# Binder design against an ABM domain-containing protein

The target is an ABM domain-containing protein from Ceratobasidium sp. AG-Ba.

Target sequence: MDTNLENLKGKIILHGHITAKEGQAERLQGLAKDIHDYALAGNEPGCLAHKLCRNGNDFLVFEEFASVEAVKAHRESPPFQAFLSEIEGGALSTGPPQMAFYEEV

Starting minibinder: QYSPFLRRLILRIFERSLRYLRRREREEGSPDYRRARRYLEDKHARFAAGEEVDSIDVEPFAPLLDKDPELRIRVETLIYFLAAND

In silico complex, binder last:
């Protein structure tokens, strides 16, 4: 579920989950790890935390961003665009990521 | 607004989803599939023309979503991608 990101103020907390199709978990992990590593390598100063987790074919990400602008920059990163291309192709996952966004209180 | 990259992906998703709906409409002969196809054709045409299409409603698909998991996934994917640049 995607809450209205534009109305959130301050730090943005989000979580997402996605399920790999049978046989695709290692490929999904690689794409997700590329996003994780790029964000935390100093390329995205607004990415304050990024935790990538796996249980079998199921993946969870927990992320913290300084602002809505940082979330948008994250979505524009080269590894994120590669991930989007794979999701669009339809062979990687059972459906799109299920996302939810929160402001920190 | 959508980057040229994201816009290209969204257009592909629209096109694939319409191809799927047209096939199912032919196979089933159902008014439900015709309604879904017409709705999505309108949204696709508006998006392709540069209009601001930042969401789609699930209601036009509702009679089909429980019995056509493939359609459900395609609708959910389109919603996800349309939300990606908000």
């Amino acid at each position: 579920m995607d809450t209205n990101l534009e109305n959130l103020k301050g730090k943005i907390i989000l979580h997402g989950h996605i399920t790999a199709k049978e046989g695709q978990a290692e490929r999904l992990q690689g794409l997700a790890k590329d996003i994780h590593d790029y964000a935390l390598a100093g390329n995205e100063p607004g990415c304050l935390a990024h935790k990538l987790c796996r249980n079998g074919n199921d993946f969870l990400v927990f992320e913290e961003f300084a602002s809505v602008e940082a979330v948008k920059a994250h979505r524009e990163s080269p590894p994120f665009q590669a991930f989007l291309s794979e999701i669009e192709g339809g062979a990687l996952s059972t459906g799109p990521p299920q996302m939810a966004f929160y402001e920190e209180v | 607004q959508y980057s040229p990259f994201l816009r290209r992906l969204i257009l592909r998703i629209f096109e694939r989803s319409l191809r799927y709906l047209r096939r199912r409409e032919r196979e089933e002969g159902s008014p439900d599939y015709r309604r879904a196809r017409r709705y999505l054709e309108d949204k696709h045409a508006r998006f392709a023309a540069g209009e601001e299409v930042d969401s789609i409603d699930v209601e036009p698909f509702a009679p089909l979503l429980d019995k056509d998991p493939e359609l459900r996934i395609r609708v959910e994917t389109l919603i996800y991608f349309l939300a990606a640049n908000d």

All structures and outcomes here are computed predictions, untested by experiment.

## Binder helix 4

Thr77Leu + Tyr80Gln, in helix 4, is predicted to destabilize the complex severely. In the starting design, Thr77 only grazes the target's Pro96, while Tyr80 lies against the target's Leu84, Pro96, Pro97 and Met99. The mutant has no reliable binding pose. Polar glutamine probably covers this nonpolar patch poorly, though either change could be responsible.

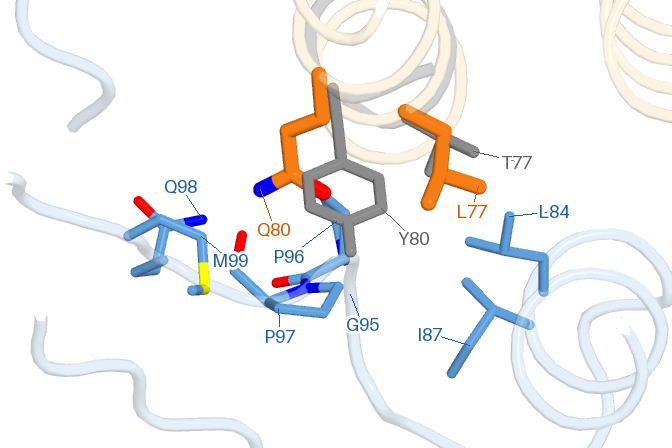
Thr77Leu + Tyr80Gln on the earlier pose near target Leu84, Pro96 and Met99, with old side chains gray, new ones orange and target residues blue. In every panel, a dashed line is a polar contact in that particular model; some don't hold up in repeat predictions, and the text doesn't count them.

Phe81Tyr ranks far lower than the starting design. Phe81 nestles against the target's Leu84, Ile87 and Glu88, and with tyrosine no dependable pose emerges. The only addition is a hydroxyl, which suggests that this site lacks room or a hydrogen-bond partner for it.

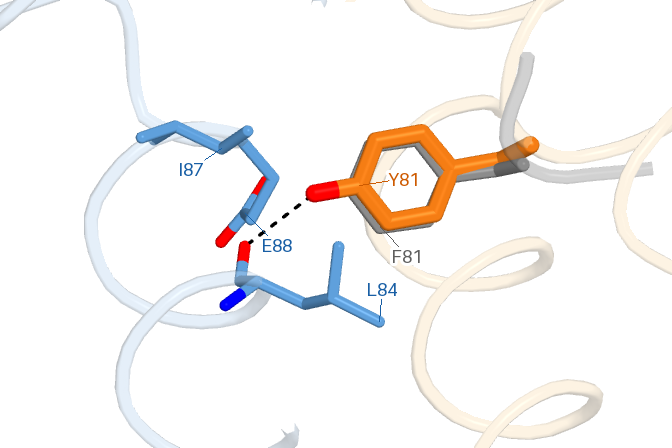
Phe81Tyr beside target Leu84, Ile87 and Glu88.

With Arg12Gln + Phe81Tyr, predicted binding is reduced, and the binder sits differently. Arg12, in helix 1, forms a salt bridge with the target's Glu88, whereas neutral Gln12 hydrogen-bonds to that residue's backbone. Tyr81 now rests on the target's Arg75 and Met99, again failing to take over phenylalanine's site.

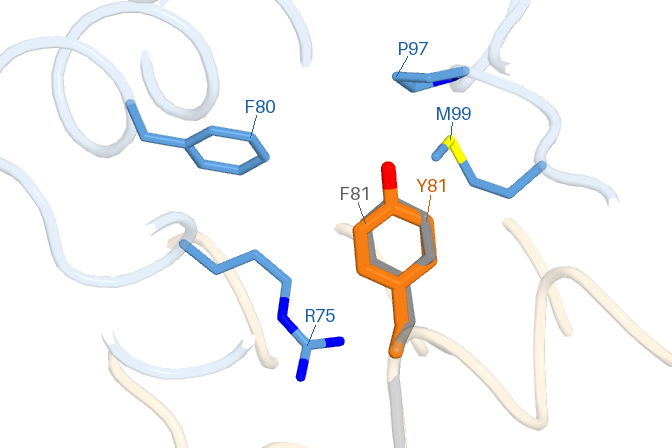
Phe81Tyr, with the old binder laid onto the new pose, near target Arg75 and Met99.

## Binder helix 1

Phe5Ser + Ile13Lys is predicted to impair binding greatly. Phe5 leans on the target's Gln81 and Leu84, and Ile13 on its Glu88, but the mutant cannot be placed with confidence. Serine gives up the ring's broad surface, while lysine adds charge beside the binder's Arg12 and Arg16. Either might be costly.

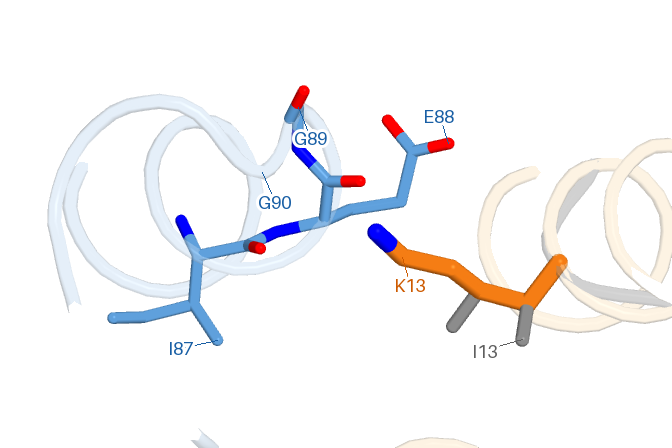
Ile13Lys on the earlier pose, near target Glu88 and Gly89.

Leu6Phe + Leu9Glu also ranks far lower. Leu6 just brushes the target's Leu84, while Leu9 fits against the target's Leu84, Ser85 and Glu88. The mutant's pose is unresolved. Glutamate would bring a negative charge next to Glu88, a plausible source of repulsion, although the bulkier Phe6 may contribute.

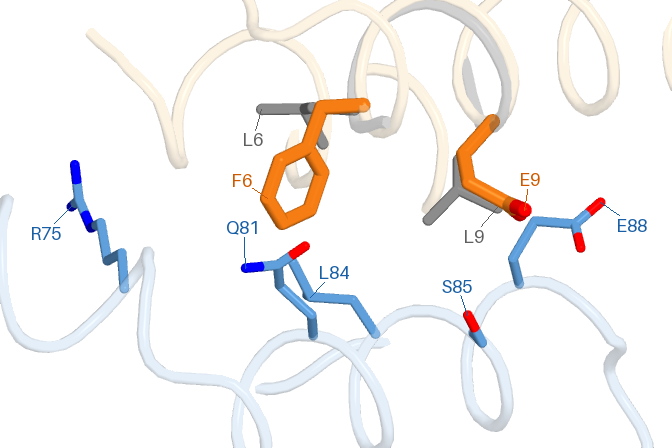
Leu6Phe + Leu9Glu on the earlier pose, near target Leu84, Ser85 and Glu88.

For Phe5Tyr + Leu9Asn, predicted binding is sharply reduced, with no trustworthy pose. Both changes put polar groups where the binder covers the target's Leu84. Burying such groups without partners is generally unfavorable, which may explain the loss. The starting design remains the running best.

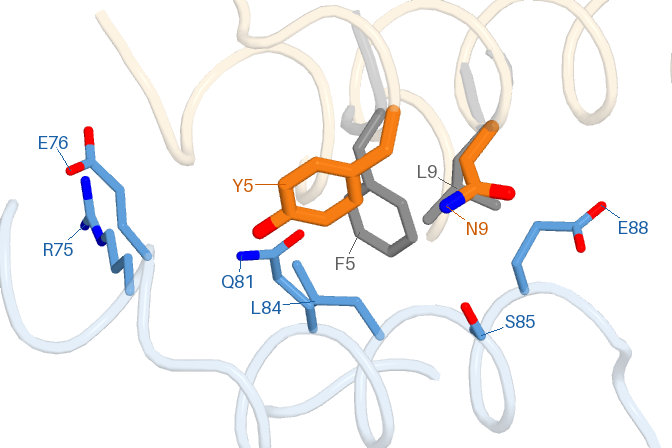
Phe5Tyr + Leu9Asn on the earlier pose, near target Gln81, Leu84 and Ser85.

## The rim of the interface

Leu11Ala + Ile73Tyr is predicted to boost binding and becomes the running best. Binder position 11 makes no lasting target contact with either side chain. In helix 4, Ile73 only skims the target's loop at Thr94, Gly95 and Pro96. Tyr73 settles onto the target's Gly90, Thr94 and Gly95 and hydrogen-bonds to the backbone of its Ile87, although the binder's Phe81 loses contact with Glu88.

Glycines leave the backbone exposed, which suits a flat ring with a polar tip. Tyrosine is thus the likelier source of the gain, but it is not tested alone.

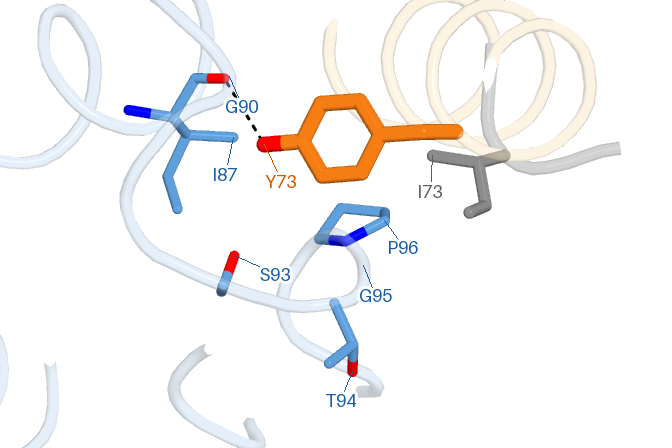
Ile73Tyr beside target Ile87, Gly90, Thr94 and Gly95.

Asp86Glu leaves predicted binding essentially unchanged and is not kept. At the binder's tail, Asp86 lies near the like-charged Glu76 of the target. Glu86 gains a backbone hydrogen bond to the target's Lys72, but stays close to that negative charge, so any repulsion presumably persists.

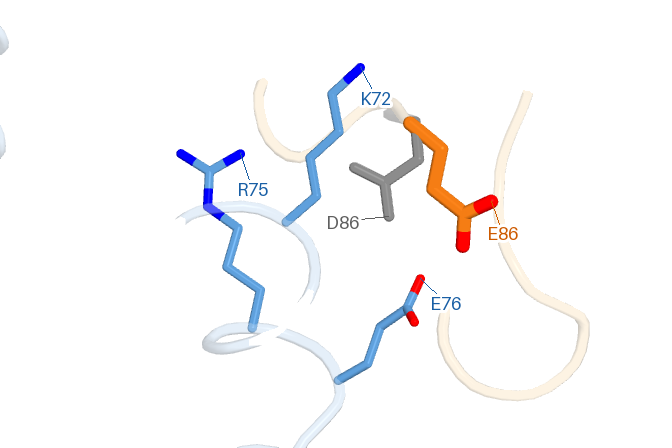
Asp86Glu near target Lys72 and Glu76.

## Around the target's Glu88

Leu9Gly + Arg16Met is predicted to destabilize the complex greatly, leaving no credible pose. Glycine removes Leu9's packing against the target's Leu84, Ser85 and Glu88, and may loosen helix 1. Uncharged methionine cannot reproduce Arg16's salt bridge to Glu88. The two effects cannot be separated here.

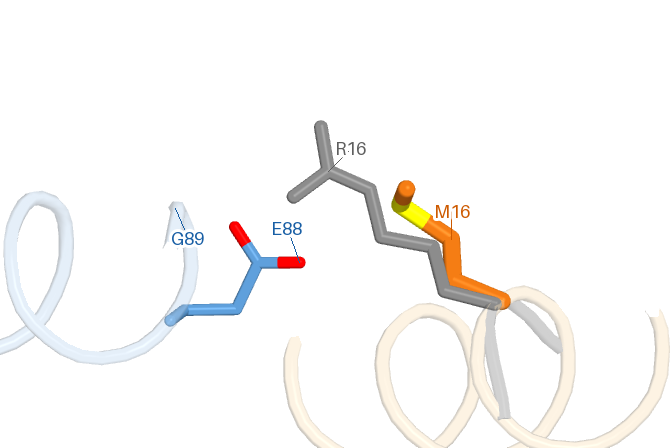
Arg16Met on the earlier pose, near target Glu88 and Gly89.

Ile13Asn + Arg16Lys ranks higher, and both changes are carried forward. Lys16 preserves arginine's packing and salt bridge with the target's Glu88, while Asn13 touches it more lightly than isoleucine does.

Elsewhere on the binder, Arg74 gains a salt bridge to Glu88 and a hydrogen bond to its backbone, Phe81 regains contact with it, and Asp86 is no longer near the target's Glu76. The benefit may come from this rearrangement more than from either new side chain's own contacts.

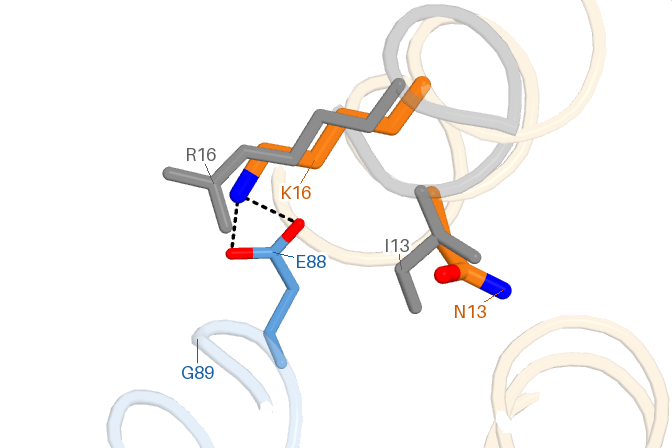
Ile13Asn + Arg16Lys beside target Glu88 and Gly89.

Arg74Leu + Thr77Ile is predicted to diminish binding substantially. Ile77 presses on the target's Ile87 and Pro96, which threonine hardly reaches, and the binder's Asn13 and Tyr80 gain contacts with Glu88 and Ile87, respectively. However, Leu74 loses arginine's salt bridge and hydrogen bond to Glu88. Binder Arg12 and Lys16 also stop packing against Glu88, and Leu9 leaves the target's Ser85. The added nonpolar contact apparently cannot make up for the disrupted charged network.

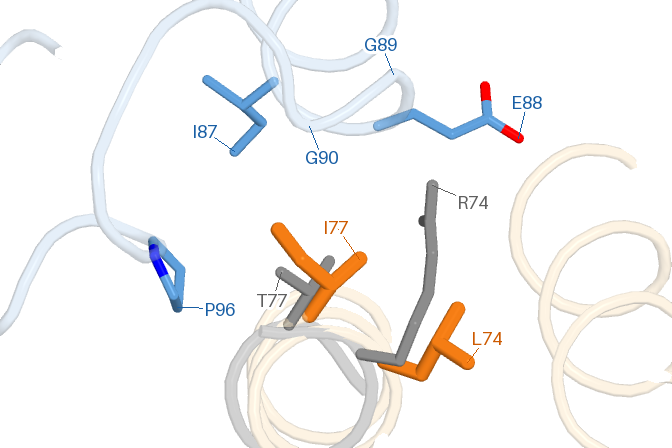
Arg74Leu + Thr77Ile near target Ile87, Glu88 and Pro96.

## The nonpolar face

Ala84Leu is predicted to stabilize the complex, making this mutant the running best. Near the end of helix 4, alanine scarcely reaches the target's Arg75. Leucine packs against both Arg75 and the target's own Leu84. This change is made alone, so the gain is its own, probably from filling space at the edge of the nonpolar patch. It comes even though the binder's Asp86 again approaches the target's Glu76.

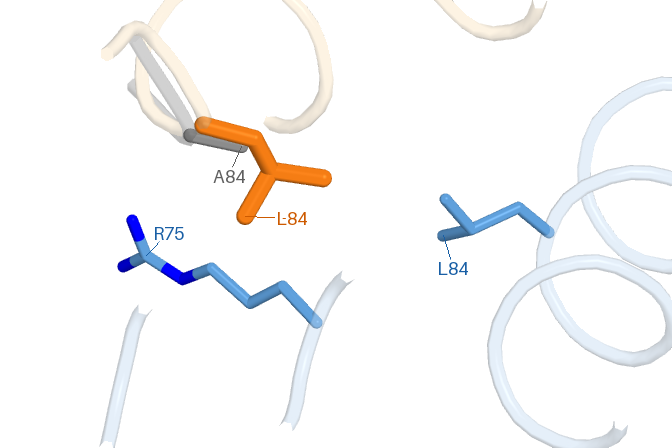
Ala84Leu beside target Arg75 and Leu84.

Tyr73Trp + Phe81Ala ranks far below the running best and has no well-defined pose. Tryptophan is bulkier and lacks the hydroxyl that likely provides Tyr73's hydrogen bond to the target's Ile87 backbone. Alanine removes the ring covering the target's Leu84, Ile87 and Glu88. Either loss could unseat helix 4.

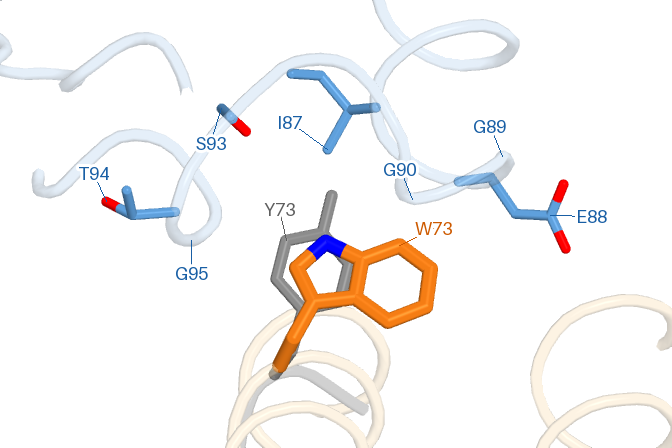
Tyr73Trp near target Ile87, Gly90, Thr94 and Gly95.

Tyr80Met + Asp86Glu is predicted to impair binding. Met80 keeps tyrosine's contacts with the target's Pro96 and Pro97 but loses the target's Leu84. The target's Ile87 gains packing from Tyr73 and loses it from Phe81. Glu86 trades proximity to the target's Glu76 for contact with another acid, the target's Glu6. Since Asp86Glu makes little difference in an earlier design, methionine is the stronger suspect.

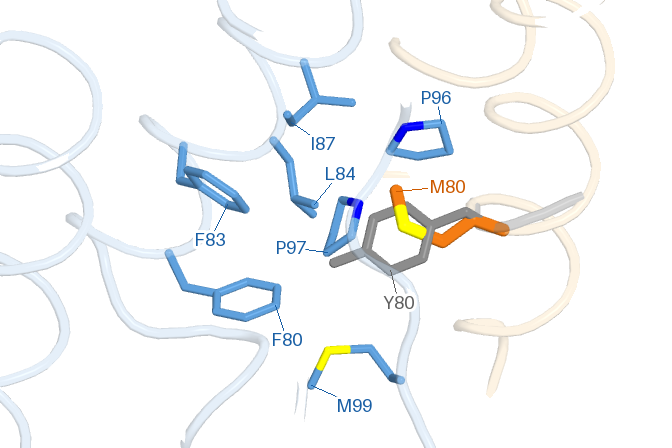
Tyr80Met near target Leu84, Pro96 and Pro97.

With Leu9Ala, predicted binding is reduced. Where leucine spans the target's Leu84, Ser85 and Glu88, alanine barely reaches Glu88, and the binder's Phe81 also loses hold of Ile87 and Glu88. The binder's Leu84 gains a backbone hydrogen bond to the target's Arg75, and Asp86 leaves the target's Glu76, but these do not compensate. Alanine is nonpolar and favors helices, so leucine's size appears to matter.

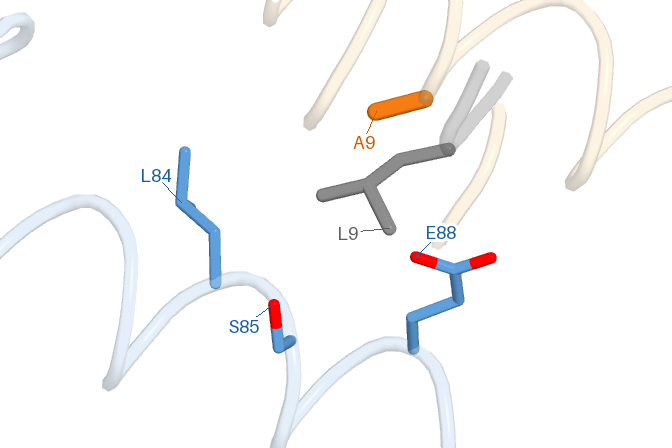
Leu9Ala beside target Leu84, Ser85 and Glu88.

Leu6Met + Tyr80Met ranks lower than the running best. Met6 makes fuller contact with the target's Leu84, but Met80 again lets go of it, and the binder's Arg74 loses its hydrogen bond to the Glu88 backbone. Tyr73 adds packing on the target's Ile87 and Pro96, and binder Leu84 and Asp86 shift as they do with Leu9Ala. Both Met80 mutants suggest that a ring spans this patch better than a flexible chain, though neither isolates the change.

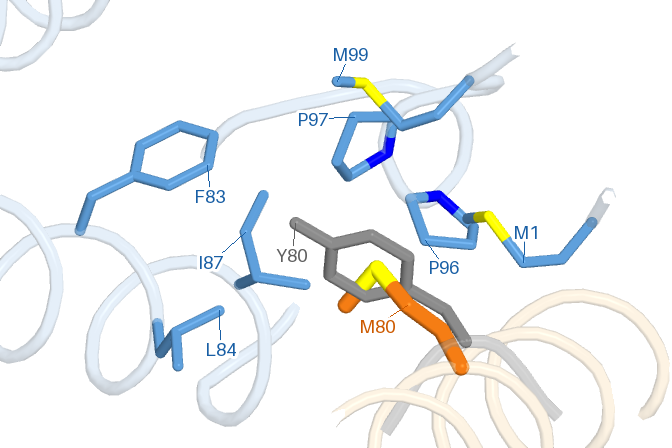
Tyr80Met near target Leu84, Ile87, Pro96 and Pro97.

## The interface as a whole

The best design carries Leu11Ala + Ile13Asn + Arg16Lys + Ile73Tyr + Ala84Leu. It ranks far higher than the starting design, and its interface is predicted with confidence.

Final sequence: QYSPFLRRLIARNFEKSLRYLRRREREEGSPDYRRARRYLEDKHARFAAGEEVDSIDVEPFAPLLDKDPELRYRVETLIYFLALND

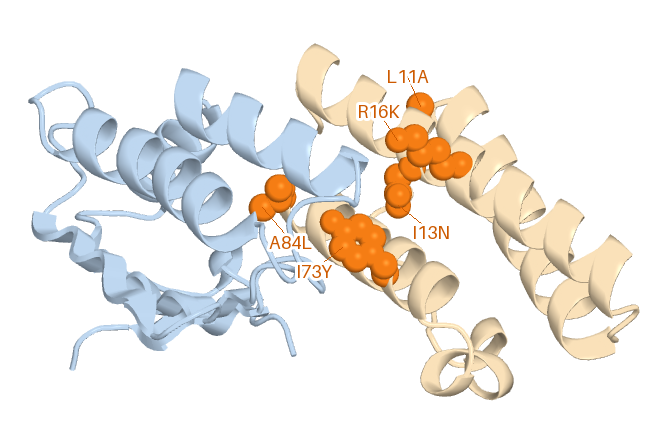
The final complex, with the target pale blue, the binder pale orange and side chains that differ from the start as orange spheres.

The predictions favor large, mostly nonpolar side chains around the target's Leu84, Ile87, Pro96 and Pro97, supplied by the binder's Phe5, Leu9, Tyr80, Phe81 and Leu84. Around the target's Glu88, they favor positive charges at binder positions 12, 16 and 74, with lysine serving at 16 alongside Asn13. Tyrosine at binder position 73 suits the target's glycine-containing loop and the Ile87 backbone.

The clearest things to avoid, each tested alone, are adding a hydroxyl to the binder's Phe81 and shrinking its Leu9. Paired changes also argue, less directly, against polar replacements at binder positions 5 and 9, removing the ring at 80, and neutralizing the charges that surround the target's Glu88.